Side chains at the interface of a minibinder and a MarR regulator

Our target is a bacterial DNA-binding transcriptional regulator of the MarR family.

Its sequence is: MIAHPDFSRLAGAAALGARLRRLSERLDRDSARVYAACGIKFEQRRFGILNQIALNGPMTVGEIAATLQVTHVSVSQARRSLETEALVESLSYAQDARRRPIALTSRGRSLVAKLAPVWEALDECARALNAEAGNLVPLLDRLDDALEARSLFDRTQDRLAARPNSPD

The binder is a miniprotein of 78 residues, and it starts as: GPRILREPDPFTAYALKTAAKILRGYAEGDPPHRLSPAQLRRFSRQFVRIYSEYYDPDAPDGEDGEVFLAARRYLASQ

A model of the two together, with the target as the first chain:
Amino acid sequence: MIAHPDFSRLAGAAALGARLRRLSERLDRDSARVYAACGIKFEQRRFGILNQIALNGPMTVGEIAATLQVTHVSVSQARRSLETEALVESLSYAQDARRRPIALTSRGRSLVAKLAPVWEALDECARALNAEAGNLVPLLDRLDDALEARSLFDRTQDRLAARPNSPD
Amino acid sequence: GPRILREPDPFTAYALKTAAKILRGYAEGDPPHRLSPAQLRRFSRQFVRIYSEYYDPDAPDGEDGEVFLAARRYLASQ
């Protein structure tokens, strides 16, 4: 049997980053098709932020970033996008103007309510896919832990330092 | 089933169901993800408050009622 070439599969672990990116992009495209089929304009990358605010009530950018383990810049960019669509708003406290939690607007709450059954179905699909893949999630956890313990930068620097001084 | 004080809207129903699932995992010693003590307190306070707006807090019942009692015990221990 002749299979179509897939260089990233053939490269194995050397393509780890590219494989993860490709898989993530495929999941995002499929999710977009699901939302479109339901008549809902929604991007899956917004899920984490909206879900956290739905579960916890108003949260600052820092609290969201810490909870989701993403950068403050990433959360700020998503917040501005959500504010432009009137899905979230920043709260102000007279006693502490620097604390600006982000809350769902009435439109944001309505959107979450519409998305809830879709999110529940996607969660069920994700659990089934994880089982079909032989329990991938713990492997991702171990990779996260390994990189937190010693970064790719440090691991690479060690190997470069161990090489003979090869020109070129 | 639990005595309903006010029928939850779909947003609130989703939030309670999802929060209960997470808190149940924590109570069983196998949480779906780890929270800091501060995050767990915030999450628990929010759940207890919302549950009490929609269901009789003096007669909790069902899976969500068990989570409510556990969250309230946790908060009292803080």

The site is mostly helical. One stretch of the target presents N51, A54, L55 and N56, and another presents R109, V112, A116, W119 and E120, so nonpolar surface lies among polar and charged groups. In the starting binder, the first helix meets the site with F11, Y14, K17 and T18, the second helix with R42, F43 and Q46, and a loop with D9.

All structures and binding outcomes here are computed, not measured. We compare each mutant with its parent, the best design so far, and every mutation is in the binder.

Q: How does F to L at position 11 change binding to the target?

A: It erodes predicted binding severely. In the parent, F11 sits on the first helix and rests against the target's A54, L104, R109 and V112. With leucine, the binder cannot be placed reliably on the target. Both side chains are hydrophobic, so that property alone appears insufficient here. We keep the parent.

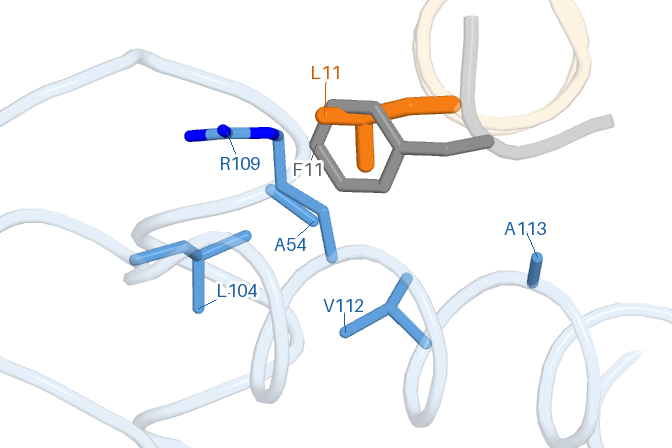
F to L at position 11, with the old side chain in gray, the new one in orange, and target residues A54, L104, R109, V112 and A113 in blue. Dashes in these pictures mark polar contacts in a single prediction; the text counts only contacts that most of the models share.

Q: Is the mutant with F to E at position 11 and K to H at position 21 a stronger binder than the parent, or a weaker one?

A: A much weaker one, by prediction, and it is set aside. No dependable bound structure emerges. Glutamate brings a charge to the largely nonpolar patch that F11 covers, which is probably costly. The binder's K21, on the same helix, only grazes the target's D123 and R127, but we cannot separate the two effects.

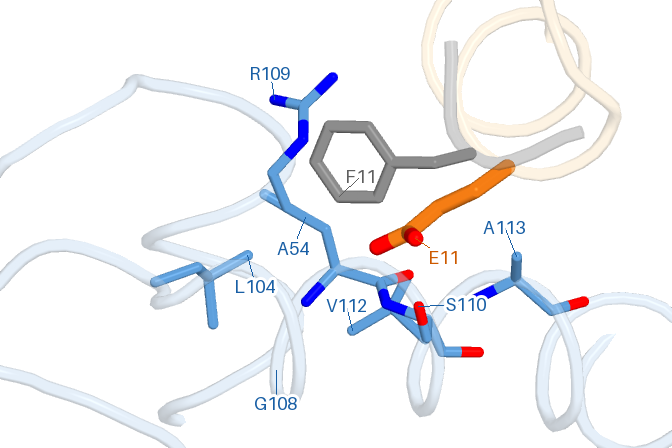
F to E at position 11, overlaid on the parent's pose, near target residues including A54, L104, R109 and V112.

Q: Does Y to N at position 14 make the binder less effective?

A: Yes, far less effective in the model, so Y14 stays. This first-helix tyrosine hydrogen bonds to the target's N51 and lies against V112, A116 and W119. The mutant has no convincing placement. Asparagine can form hydrogen bonds too, but it likely lacks the reach and the broad ring surface needed here.

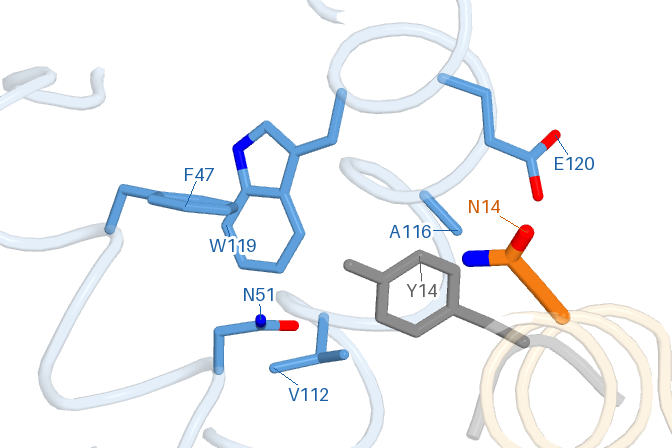
Y to N at position 14, overlaid on the parent's pose, with target residues including N51, V112, A116 and W119.

Q: Does the binder gain or lose affinity with F to V at position 11?

A: It gains predicted affinity, and this mutant becomes the parent. Valine keeps contact with the target's A54, R109 and V112, and exchanges L104 for A113. Nearby, the binder's T12 now hydrogen bonds to the target's R109, and Y14 shifts from the target's V112 to A54 and L55, while the binder's F43 loosens from L55. Since leucine is also smaller than phenylalanine and fares badly, the advantage may lie in valine's particular shape, short and branched close to the backbone.

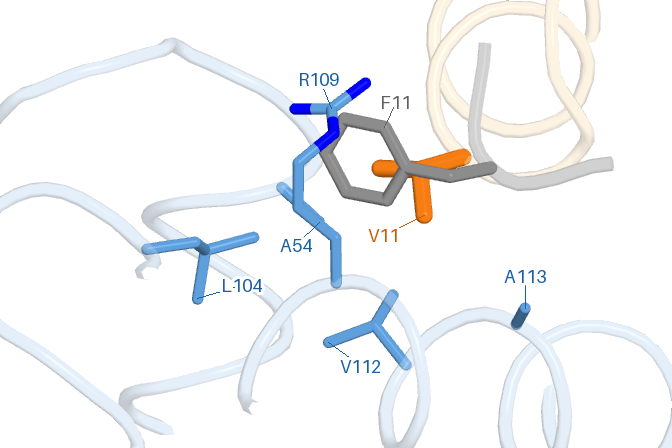
F to V at position 11, among target residues A54, L104, R109, V112 and A113.

Q: What is the verdict on D to N at position 9 with Q to L at position 46?

A: Strongly detrimental to predicted binding, and the parent stands. Its loop residue D9 forms a salt bridge with the target's R109, and Q46, on the second helix, hydrogen bonds to the backbone of the target's N56. Asparagine has no charge, and leucine has no polar group. The mutant yields no trustworthy complex, and either loss could be responsible.

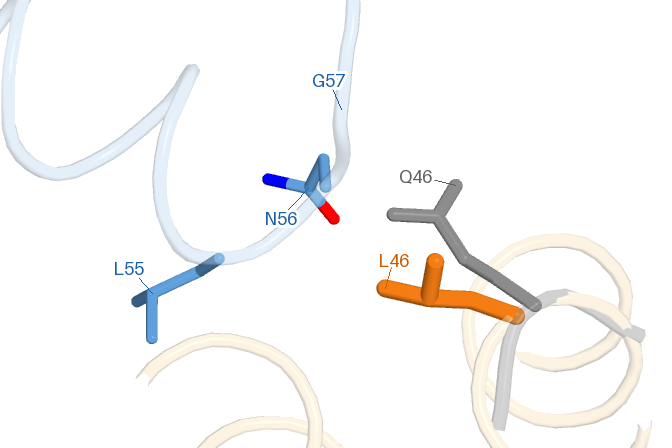
Q to L at position 46, overlaid on the parent's pose, beside target residues L55, N56 and G57.

Q: What happens to binding when R to K at position 34 accompanies Q to L at position 46?

A: Predicted binding falls sharply, and neither mutation is kept. The binder's loop residue R34 touches the target's D141 and forms a salt bridge with D145. Lysine preserves the charge, yet the model cannot settle on a bound arrangement. Suspicion falls on leucine 46, shared with the previous mutant, although it is not tested alone.

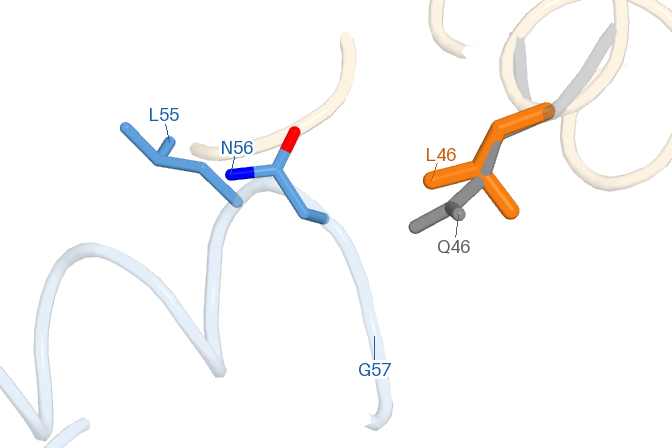
Q to L at position 46 in this mutant, overlaid on the parent's pose, with target residues L55, N56 and G57.

Q: Does H to Y at position 33 give a stronger binder or a weaker one?

A: A far weaker one is predicted, so histidine stays. H33 lies in a loop and has no consistent contact with the target in the parent, and the mutant cannot be positioned with confidence. The contacts do not explain this result.

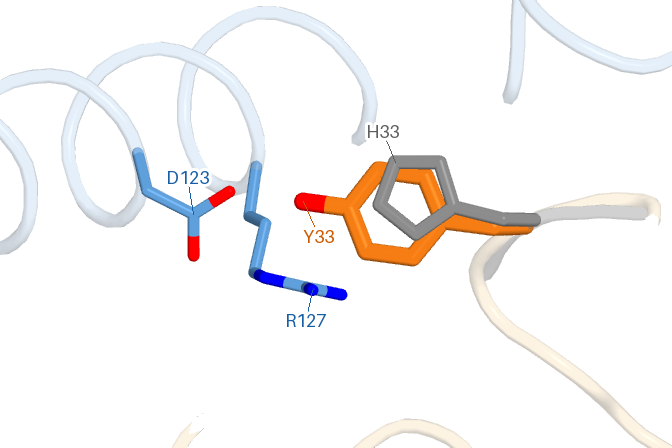
H to Y at position 33, overlaid on the parent's pose, near target residues D123 and R127.

Q: Do D to G at position 9 and R to H at position 42 render the binder less effective?

A: Yes, much less effective by computation, and we discard the mutant. Its bound position is uncertain. Glycine removes the charge that pairs with the target's R109 and may loosen the loop. In the parent, R42 on the second helix forms a salt bridge with the target's E63 and hydrogen bonds to the backbone of P58, which a shorter, mostly neutral histidine is unlikely to reproduce.

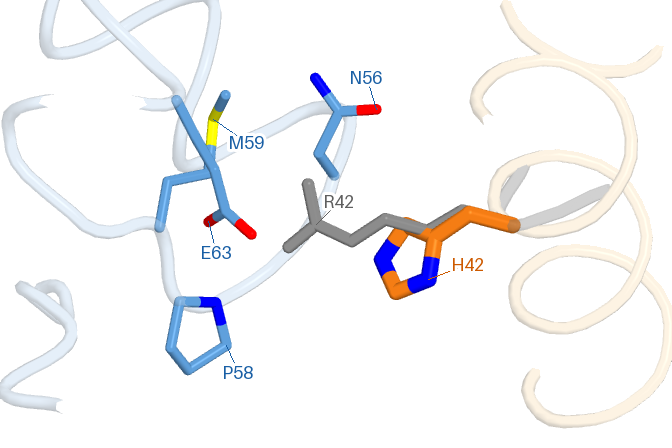
R to H at position 42, overlaid on the parent's pose, with target residues N56, P58, M59 and E63.

Q: With R to L at position 42, does the binder gain or lose affinity?

A: Neither; predicted affinity is about the same, and the parent is retained. Leucine gives up the links to the target's E63 and P58 and only brushes N56 and T67. Perhaps in compensation, it removes a positive charge from near the target's R99, and the binder's A15 meets the target's L55. Arginine thus seems dispensable, which points toward position 9 in the previous mutant, though histidine could carry its own cost.

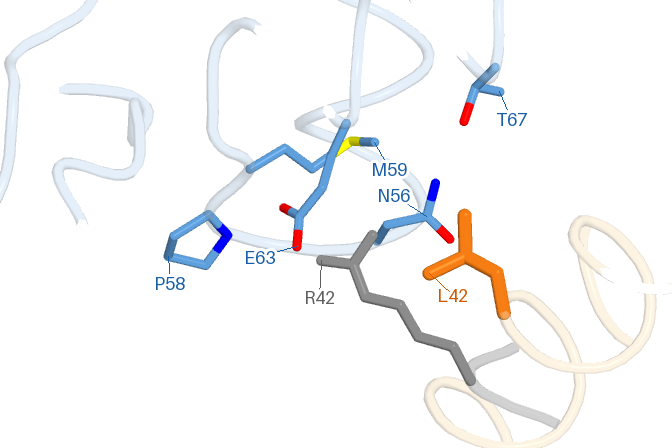
R to L at position 42, with target residues N56, P58, M59, E63 and T67.

Q: What is the verdict on F to Y at position 43 with Q to S at position 46?

A: Beneficial in the prediction, and both second-helix mutations are carried forward. F43 only skims the target's L55 and N56, whereas tyrosine, with its added hydroxyl, hydrogen bonds to Q52 and rests on N56. Serine hydrogen bonds to N56 in place of glutamine's bond to that residue's backbone. Elsewhere, the binder's A15, Q39 and R42 pick up the target's L55, T67 backbone and M59, respectively, while V11 and Y14 lose the target's A54. Hydroxyl groups plausibly suit this amide-rich patch, but the credit belongs to the pair.

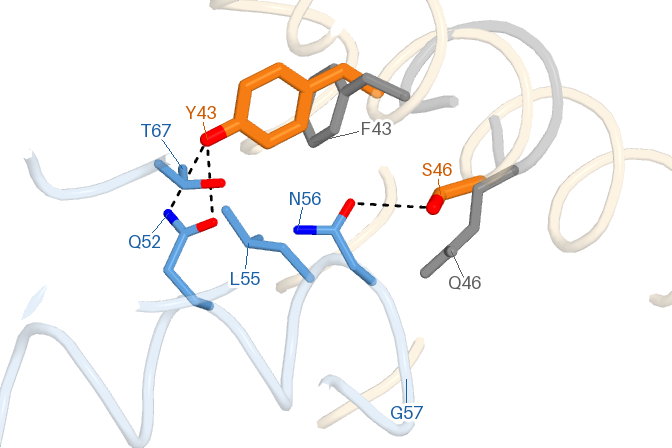
F to Y at position 43 and Q to S at position 46, with target residues Q52, L55, N56, G57 and T67.

Q: How do V to W at position 11 and R to N at position 34 change binding?

A: They erode modelled binding greatly, and the parent stays. No reliable complex is found. Tryptophan may be too bulky for the place valine occupies against the target's R109, V112 and A113. Asparagine also cannot keep the salt bridge from the binder's R34 to the target's D145, so both may contribute.

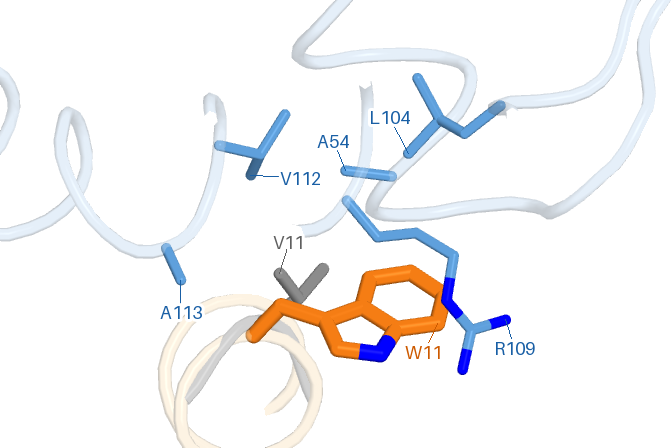
V to W at position 11, among target residues A54, L104, R109, V112 and A113.

Q: Is the mutant with T to D at position 12 stronger or weaker than the parent?

A: It is predicted to be stronger, and it becomes the parent. On the first helix, threonine's hydrogen bond to the target's R109 turns into a salt bridge. A negative charge beside this arginine, which also pairs with the binder's D9, is the likely benefit. Meanwhile, the binder's S46 moves its hydrogen bond from the target's N56 to the backbone of L55, and the binder's R49 loses its bond to the N56 backbone.

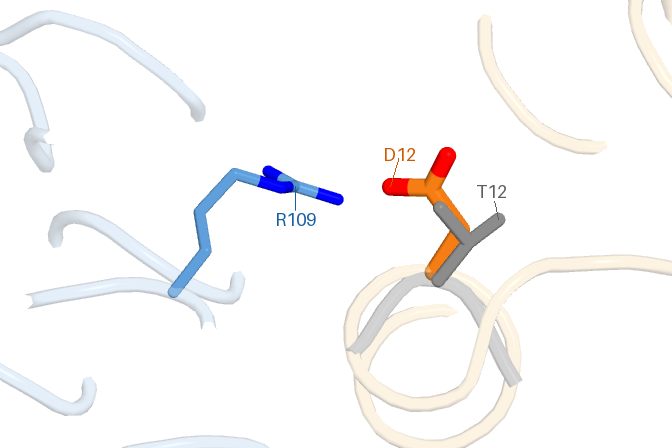
T to D at position 12, beside target residue R109.

Q: Do A to I at position 19 and P to L at position 32 make the binder less effective?

A: No, more effective according to the model, and we carry both forward. On the first helix, alanine scarcely reaches the target's L55, while isoleucine sits against it. In the loop, proline has no lasting contact, while leucine meets the target's V137. Its neighbors join in, with P31 touching the target's P138 and H33 hydrogen bonding to the target's R127. Added nonpolar contact probably helps, though we cannot say which mutation matters more.

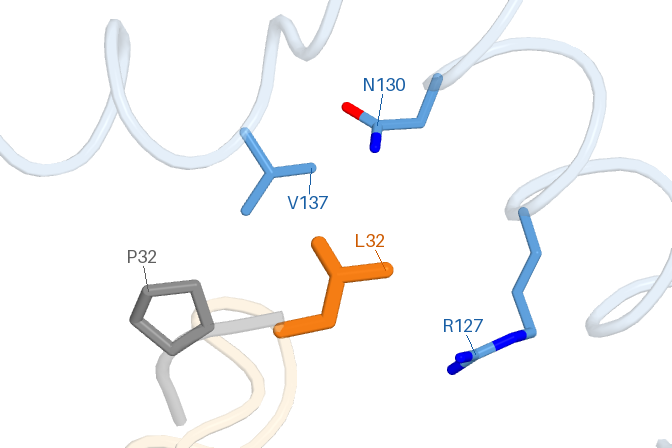
P to L at position 32, with the earlier binder overlaid on the new pose, near target residues R127, N130 and V137.

Q: Is affinity gained or lost with I to Y at position 19?

A: A great deal of predicted affinity is lost, so isoleucine stays. Tyrosine still touches the target's L55 and even adds hydrogen bonds to its backbone and to N56. However, the binder's V11, P31 and H33 lose the target's A113, P138 and R127, respectively. The larger ring may shift the whole binder, so that local gains are paid for at a distance.

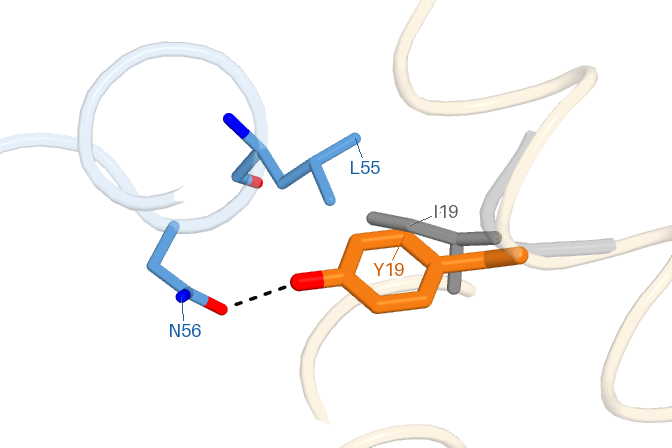
I to Y at position 19, beside target residues L55 and N56.

Q: What is the verdict on V to F at position 11 with T to R at position 18?

A: Detrimental to computed binding, and the parent stands. Phenylalanine reaches the target's L104 again in place of A113, and arginine, on the same helix, lies against the target's L55 as threonine does. The binder's D12 loses its salt bridge to the target's R109, its P10 and A15 lose their packing, and its K21 comes close to the like-charged R127 of the target. This agrees with the earlier preference for valine, but arginine may share the blame.

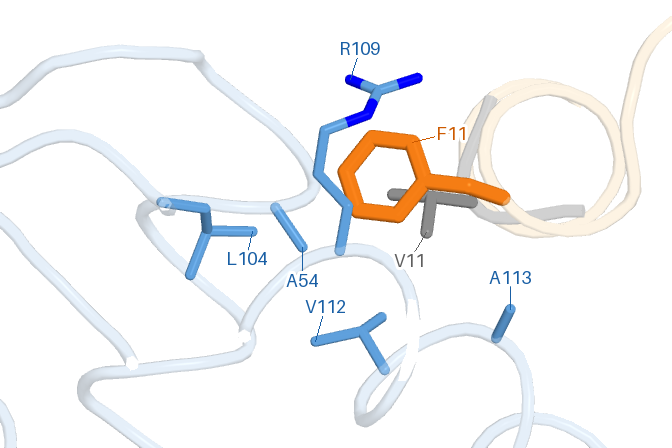
V to F at position 11, among target residues A54, L104, R109, V112 and A113.

Q: What do Y to F at position 43 and S to Q at position 46 do to binding?

A: They erode predicted binding, and we keep the parent. Without its hydroxyl, residue 43 loses the hydrogen bond to the target's Q52 and makes only glancing contact with L55 and N56. Glutamine keeps serine's bond to the L55 backbone and adds some packing, while the binder's V11 and R42 lose the target's A113 and M59. The contacts suggest that tyrosine matters more, but again the two change together.

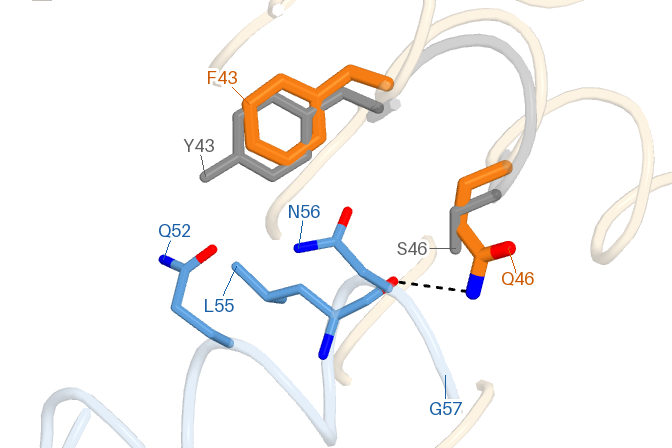
Y to F at position 43 and S to Q at position 46, with target residues Q52, L55, N56 and G57.

The best design overall combines F to V at position 11, T to D at position 12, A to I at position 19, P to L at position 32, F to Y at position 43 and Q to S at position 46. It is predicted to bind far better than the start, with a confidently modelled interface.

Its sequence is: GPRILREPDPVDAYALKTIAKILRGYAEGDPLHRLSPAQLRRYSRSFVRIYSEYYDPDAPDGEDGEVFLAARRYLASQ

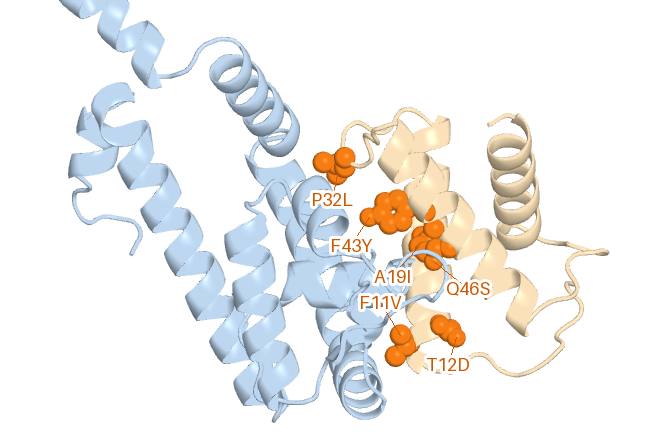
The whole final complex, with the target in pale blue, the binder in pale orange, and the side chains that differ from the start as orange spheres.

So what does this target want from a binder? On the first helix, the predictions favor closely fitted, largely nonpolar side chains: valine at 11 against the target's V112 and A113, tyrosine at 14 spanning N51 and W119, and isoleucine at 19 on L55. They also favor aspartates at 9 and 12, facing the target's R109.

On the second helix, they favor tyrosine at 43 together with serine at 46, offering hydrogen bonds to the target's Q52 and L55 backbone, while position 42 tolerates leucine. In the loop, the favored design has leucine at 32 on the target's V137, histidine at 33 toward R127, and arginine at 34 by the acidic D141.

The predictions argue against leucine at 11, asparagine at 14, and tyrosine at 19 or 33. With less certainty, since the evidence comes from paired mutations, they also discourage glutamate or tryptophan at 11, leucine at 46, and removing the negative charge at 9.